# Fitting a minibinder to a bacterial PH domain

A tyrosine stands out from the β-strands of the target, a PH domain-containing protein from Bacillaceae, offering a ring for hydrophobic contact and a hydroxyl for hydrogen bonding. All structures and binding effects described here come from computation, and none has been measured at the bench.

Target sequence: MLISHPYIKVNRKIMNNEQHLIEIEENLVLYKDKVISASDYFHLQDVLDMSFKSISGDSGFLYLHTNRGVFSFHTKTNPVEFIHFYHHLKEKR

Starting minibinder, 85 residues: NLRERVILYFSELLQAENEEEYEEIAEEMSEEEAELVLKLIEEEGSMEFRNPEAQRSFRRMMAALRKFLKRFIRRRRREGSSSSQ

Modelled complex:
Amino acid sequence: MLISHPYIKVNRKIMNNEQHLIEIEENLVLYKDKVISASDYFHLQDVLDMSFKSISGDSGFLYLHTNRGVFSFHTKTNPVEFIHFYHHLKEKR
Amino acid sequence: NLRERVILYFSELLQAENEEEYEEIAEEMSEEEAELVLKLIEEEGSMEFRNPEAQRSFRRMMAALRKFLKRFIRRRRREGSSSSQ
């Protein structure tokens, strides 16, 4: 494990005919050869790009462009170091 | 609060894999919430990726979401207008 960054996963539950949004904290984990989330496993070669845009303060969305499409991760803190490690791995000599 | 819920709806739409999931999420949004989500889509659409293919793919995804939400809001306004039928 090189670095991890927490993100929020949202679950929707119906109680008493009303919907409730439940936030669950998970981790996105970078290894030298892979990126792992709570739900997905990506070989590093299949992650083509990674970028973040803040929406409120340090909070925002981290986007992974992969061979399976775009995956988004809602983060409460800026994942600047996580992205830095990722780009370093992709640009190594 | 309203802003936090709008952000959470946006998060769910980004995670959805098909239009059926889009519909399920949208059914729970008020018209005001849906319009605010559209605003977020516009703002997020300015995001830049290093890889040009990634940027095109991202913009395509955002355009699809925007198109879906605009269609959904128009349909719901028609139904919600309660034109006496």

That tyrosine is target Tyr63, and the binder approaches the surrounding surface mainly with helices 1, 3 and 4 and the loop after helix 3. Each mutant is made from the current lead, initially the starting design, and compared with it. Mutations carry forward only when a mutant becomes the lead.

## M47Y and R50Q

What do a tyrosine and a glutamine do in the loop after helix 3? They are predicted to be neutral. Binder Tyr47 gives up methionine's contacts with target Phe52 and Tyr63 but hydrogen-bonds to target Ser51. Binder Gln50 loses arginine's contact with target His87 and its backbone hydrogen bond to target Asp49. A new salt bridge from binder Glu44 to target Lys53 may help offset these losses.

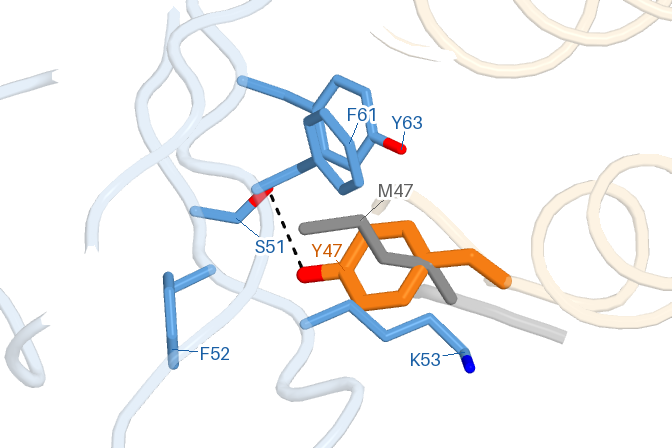
M47Y, with the old side chain gray, the new one orange, and target residues including Ser51, Lys53 and Tyr63 blue. Throughout, dashed lines are the polar contacts of just the one model drawn; the text follows the consensus of the predictions, so the two can differ.

## F10M and L14I

How does helix 1 respond to differently shaped hydrophobic side chains? Predicted affinity falls. Binder Met10 still meets target Phe61, whereas Ile14 loses that ring while keeping target Tyr63 and Ser72. Isoleucine branches closer to the backbone than leucine and may fit less well here, though either mutation could be responsible.

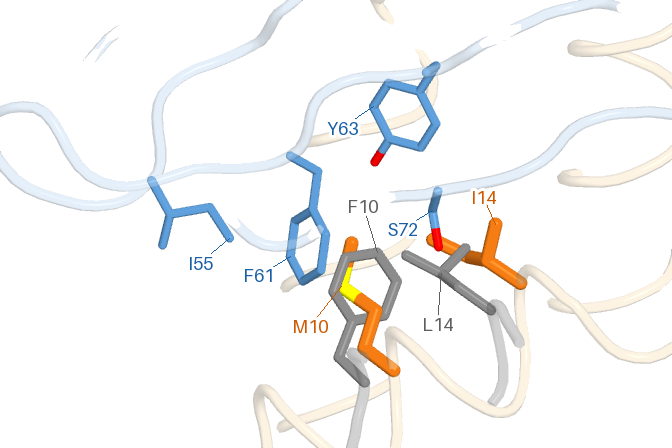
L14I and F10M beside target Ile55, Phe61, Tyr63 and Ser72.

## Q15L and E43D

What follows from a leucine in helix 1 and a shorter acid in helix 3? Computed binding goes down. Binder Gln15 only grazes target Ser72, while Leu15 rests against target Phe71. Either acid at binder position 43 makes marginal contact with target Lys53. Binder Glu12 loses target Val10, but the contacts offer no clear explanation.

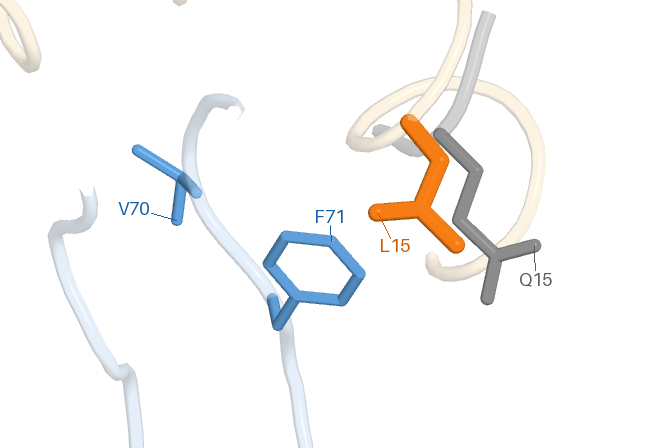
Q15L near target Val70 and Phe71, with the old binder laid onto the new pose.

## L40M and F58L

Does it matter if helix 3 gains a methionine and helix 4 loses a ring? The pair is predicted to be tolerated. Binder Met40 settles against target Ile55, which leucine hardly reaches, and binder Leu58 retains phenylalanine's contact with target Tyr63. An aromatic ring at binder position 58 thus seems dispensable in this combination.

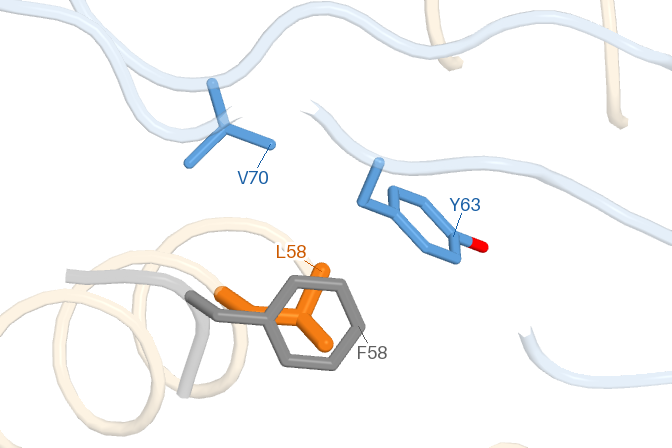
F58L next to target Tyr63 and Val70.

## S57L and F58V

What about leucine and valine side by side in helix 4? They are predicted to impair binding. Binder Leu57, like serine, only skims target His65 and Val70, while binder Val58 loses target Tyr63. Valine is probably too short for a gap that phenylalanine and leucine both span.

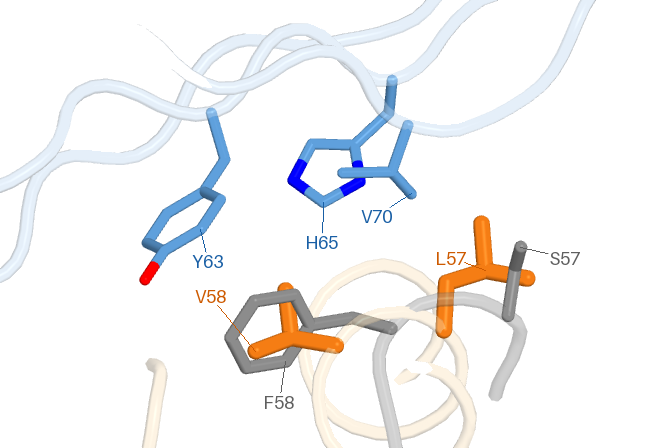
F58V and S57L with target Tyr63, His65 and Val70.

## E28I and A54P

How do a loop isoleucine and a helix 4 proline fare? The combination is predicted to be deleterious. Binder Ile28 stays against target Gln19 but loses glutamate's hydrogen bond to it, along with the contact to target Arg12. Binder Pro54 preserves alanine's contact with target His65. Removing an acid beside an arginine may be costly, and proline could also strain the helix.

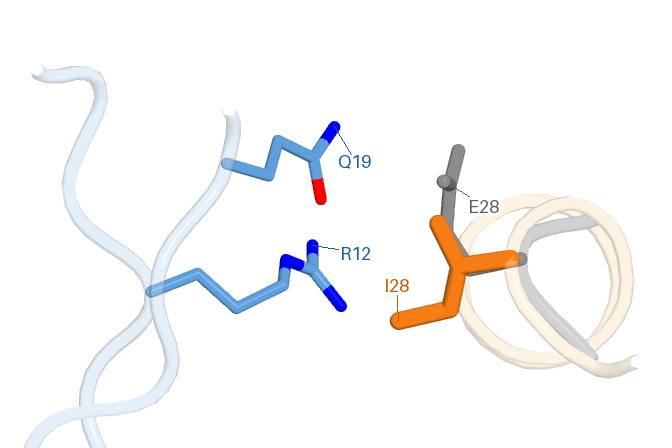
E28I beside target Arg12 and Gln19.

## E44N and N51L

What happens when helix 3 loses a charge and the next loop gains a leucine? Computed binding holds about steady. Binder Asn44 no longer lies against target Tyr63, yet still hydrogen-bonds to it and touches target Lys53. Binder Leu51 adds contact with target Leu48 and keeps the backbone hydrogen bond to target Asp49, which apparently does not require asparagine.

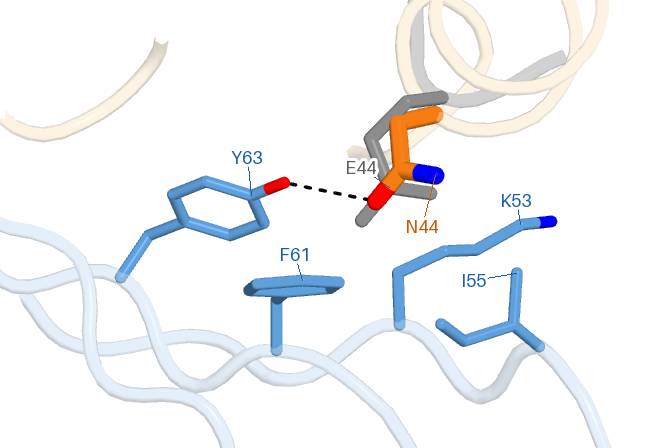
E44N among target Lys53, Ile55, Phe61 and Tyr63.

## L14R and E44K

What is the effect of positive charges in helices 1 and 3? Predicted affinity falls sharply. In the current lead, binder Leu14 and Glu44 both touch target Tyr63, but the mutant cannot be placed reliably, so its contacts are unknown. Plausibly, arginine is costly to bury against aromatic rings, and lysine is repelled by target Lys53.

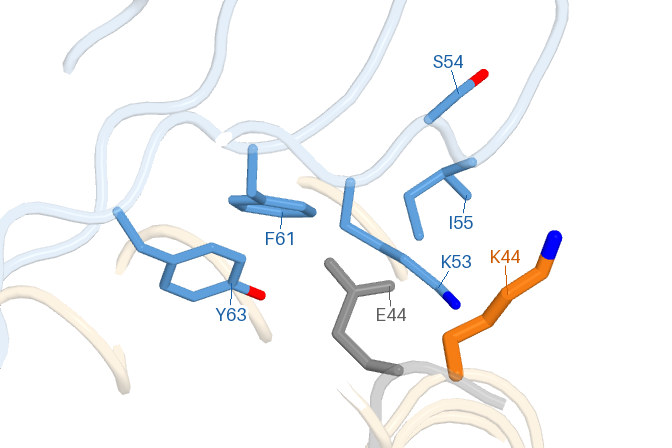
E44K with target Lys53, Ile55, Phe61 and Tyr63.

## S11N and E48V

Do an asparagine in helix 1 and a loop valine shift the balance? Their joint effect is predicted to be neutral. Binder Asn11 trades serine's contact with target Phe61 for a hydrogen bond to target Ser72. Binder Val48 forms a backbone hydrogen bond to target Ser51, which glutamate only brushes. Helix 1 contacts lost elsewhere, including binder Ile7 with target Ile55, may cancel the gains.

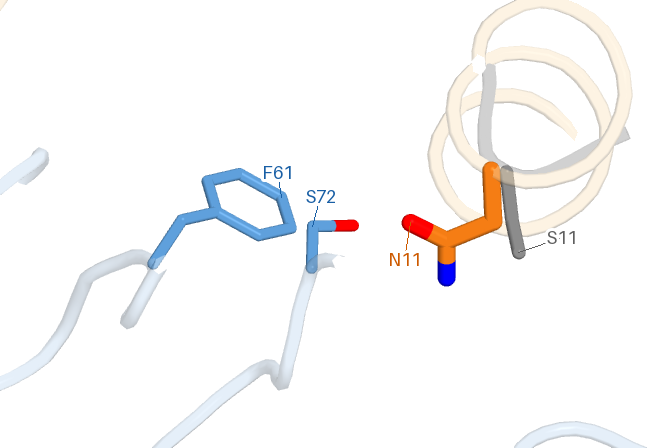
S11N near target Phe61 and Ser72, with the old binder superimposed on the new pose.

## Q15L and I25Y

What comes of leucine in helix 1 together with tyrosine in helix 2? The pair is predicted to be severely damaging. Before and after, binder position 15 scarcely reaches target Ser72, and position 25 scarcely reaches target Arg12. Binder Leu8 loses target Glu23 and binder Glu12 loses target Val10, which hardly explains so large a drop. Both mutants containing Q15L fare poorly, but neither isolates it.

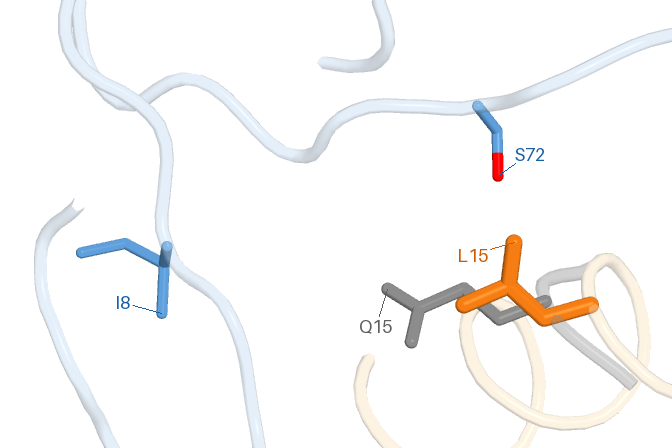
Q15L with target Ile8 and Ser72.

## R5M and E28D

How does the binder respond to methionine in helix 1 and a shorter loop acid? Predicted affinity rises, and this mutant becomes the current lead. Binder Asp28 gives up glutamate's hydrogen bond to target Gln19 and forms a salt bridge with target Arg12. Binder Met5 lightly touches target Leu21, where arginine has no stable partner, and binder Tyr9 also gains that leucine. Better charge pairing is a plausible cause, although the mutations share the credit.

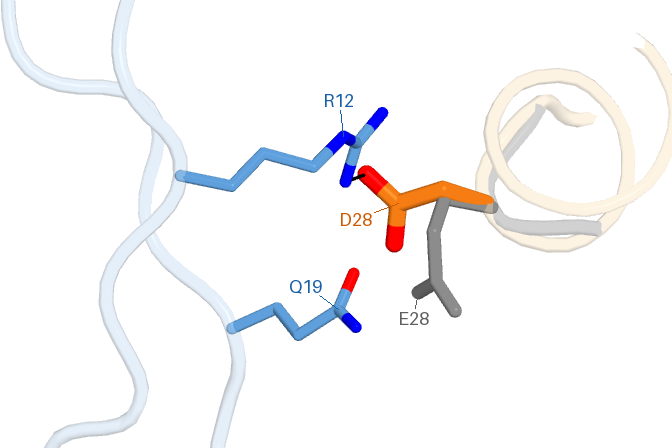
E28D beside target Arg12 and Gln19.

## E24N and M61Y

What do an amide in helix 2 and a ring in helix 4 change? Predicted affinity stays much the same. Binder Tyr61 takes over methionine's contact with target Val70, suggesting room for either large side chain. Binder Asn24 just reaches target Arg12, whereas glutamate makes no lasting contact.

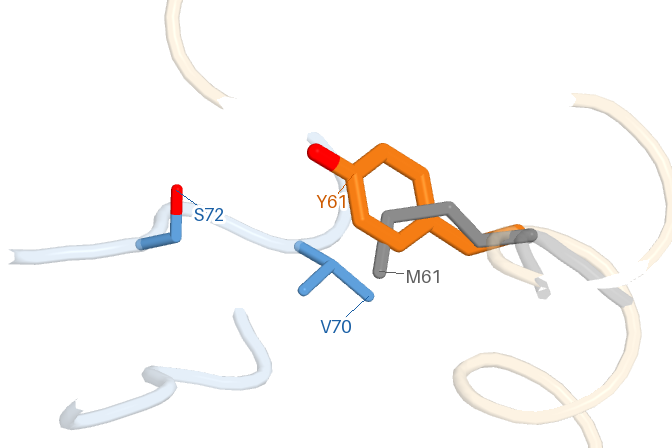
M61Y near target Val70 and Ser72.

## E12K and E24R

What if acids in helices 1 and 2 become bases? Computed binding goes down. Binder Glu12 touches target Val10 and forms a salt bridge with target Arg12, and lysine does neither. Binder position 24 has no consistent partner before or after, so the lost charge pair is the likelier cause.

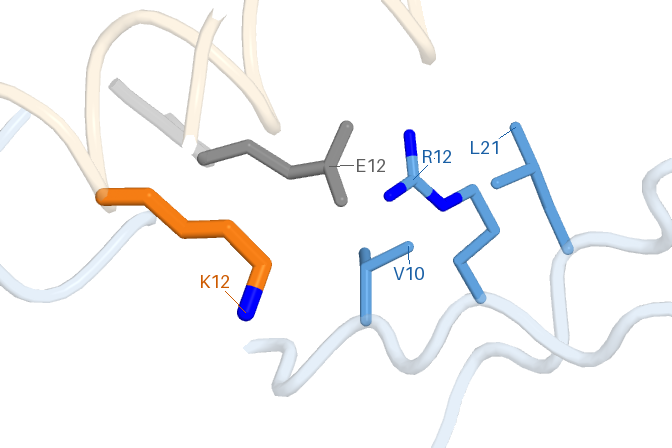
E12K with target Val10, Arg12 and Leu21.

## E12R and F58M

How does arginine in helix 1 combine with methionine in helix 4? The mutations are predicted to impair binding greatly. The new binder arginine loses glutamate's contacts with target Val10 and Arg12, including the salt bridge. Binder Met58 keeps target Tyr63 and exchanges target His65 for Val70. Charge reversal again looks unfavorable, though F58M may add to the cost.

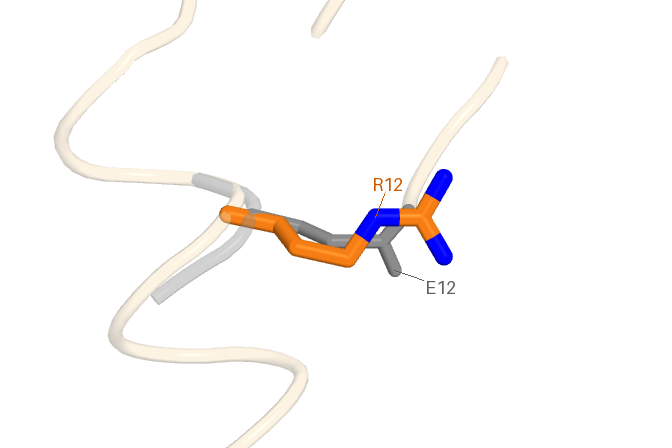
E12R, with the old binder laid onto the new pose and no target residue close enough to draw.

## Y9F and E44A

What results from trimming polar groups off helices 1 and 3? Predicted affinity falls. Binder Phe9 loses tyrosine's contact with target Leu21. Binder Ala44 only grazes target Tyr63, whereas glutamate lies against both that ring and target Lys53. Either loss of contact surface could account for the decline.

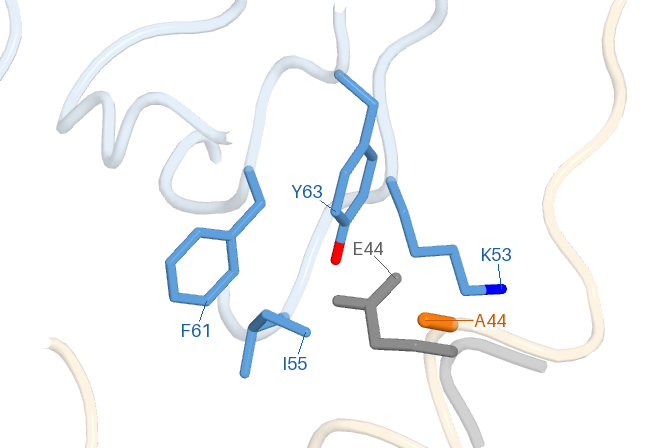
E44A among target Lys53, Ile55, Phe61 and Tyr63.

## L40I and M47A

What do isoleucine in helix 3 and alanine in the following loop bring? They are predicted to be beneficial, and join R5M and E28D in the current lead. Binder Ile40 keeps leucine's contact with target Ile55. Binder Ala47 stays on target Tyr63 but sheds methionine's contacts with target Ser51, Phe52 and Lys53. Elsewhere, binder Met5 and Glu4 replace Leu8 against target Leu21 and Glu23, respectively. A smaller loop residue may let the binder settle differently, but the contacts alone do not explain the gain.

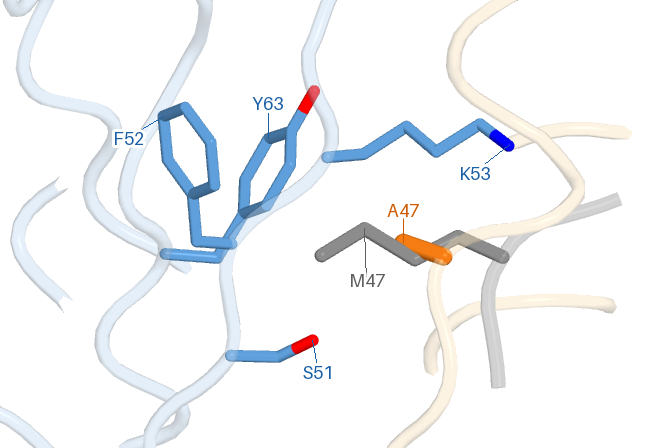
M47A beside target Ser51, Phe52, Lys53 and Tyr63.

## I7R and E53Q

Does arginine in helix 1, with glutamine in helix 4, make a difference? Computed binding is essentially unchanged. Binder Arg7 retains isoleucine's contacts with target Phe61 and His74, adding a hydrogen bond to that histidine and a salt bridge to target Glu23. Binder position 53 remains without a stable partner. The cost of stripping water from arginine may offset its new bonds.

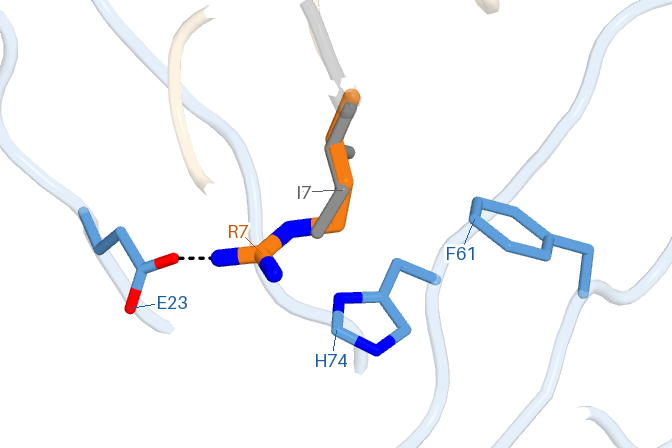
I7R with target Glu23, Phe61 and His74.

## I7R and E44A

And what if that arginine accompanies alanine in helix 3? The pair is predicted to be tolerated, without displacing the current lead. Binder Arg7 touches and hydrogen-bonds to target His74 but loses target Phe61. Binder Ala44 gives up glutamate's close fit against target Lys53, Phe61 and Tyr63, while making a backbone hydrogen bond to the tyrosine. Glutamate therefore seems replaceable in this setting.

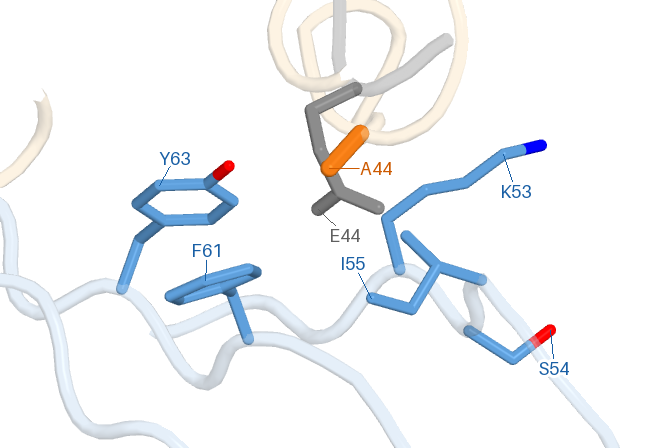
E44A near target Lys53, Ser54, Ile55, Phe61 and Tyr63.

## The design with R5M, E28D, L40I and M47A

The best design overall carries these four mutations. Its predicted binding is far better than that of the starting design, and its interface is modelled with confidence.

Final sequence: NLREMVILYFSELLQAENEEEYEEIAEDMSEEEAELVLKIIEEEGSAEFRNPEAQRSFRRMMAALRKFLKRFIRRRRREGSSSSQ

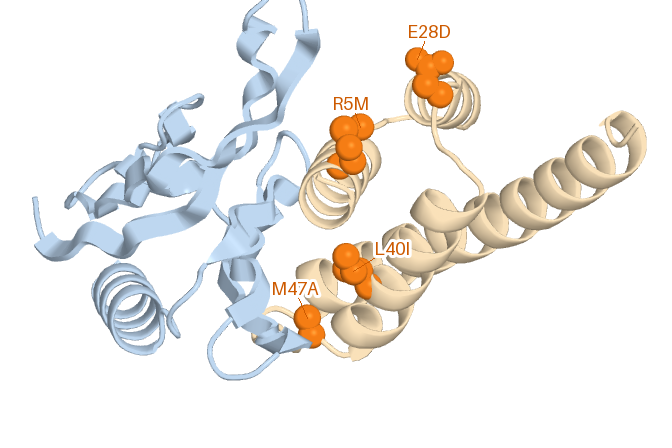
The whole final complex, with the target pale blue, the binder pale orange, and side chains that differ from the start as orange spheres.

## What this target wants from a binder

The predictions favor a largely hydrophobic cover over target Tyr63 and nearby Phe61, supplied by binder Ile7, Phe10, Leu14, Ala47, Phe49 and Phe58. Binder Ile40 and Met61 extend it to target Ile55 and Val70. On the binder, position 58 appears to need the reach of phenylalanine or leucine, position 47 can be small, position 61 accepts tyrosine, and position 7 accepts arginine.

Polar contacts border this cover. Binder Glu44 hydrogen-bonds to target Tyr63, although asparagine, and in one setting alanine, is tolerated. Binder loop residues 48, 50 and 51 make backbone hydrogen bonds with target Ser51 and Asp49, and binder Arg50 pairs with target Glu91. The predictions also favor glutamate at binder position 12 and aspartate at 28. Both pair with target Arg12 in an earlier lead, though neither is among the final model's contacts.

The predictions disfavor bases at binder position 12, positive charges at 14 and 44 together, and the combinations containing Ile14, Leu15, Ile28, Val58 or Phe9. Because every mutation comes with a partner, each of these single-position preferences remains an inference.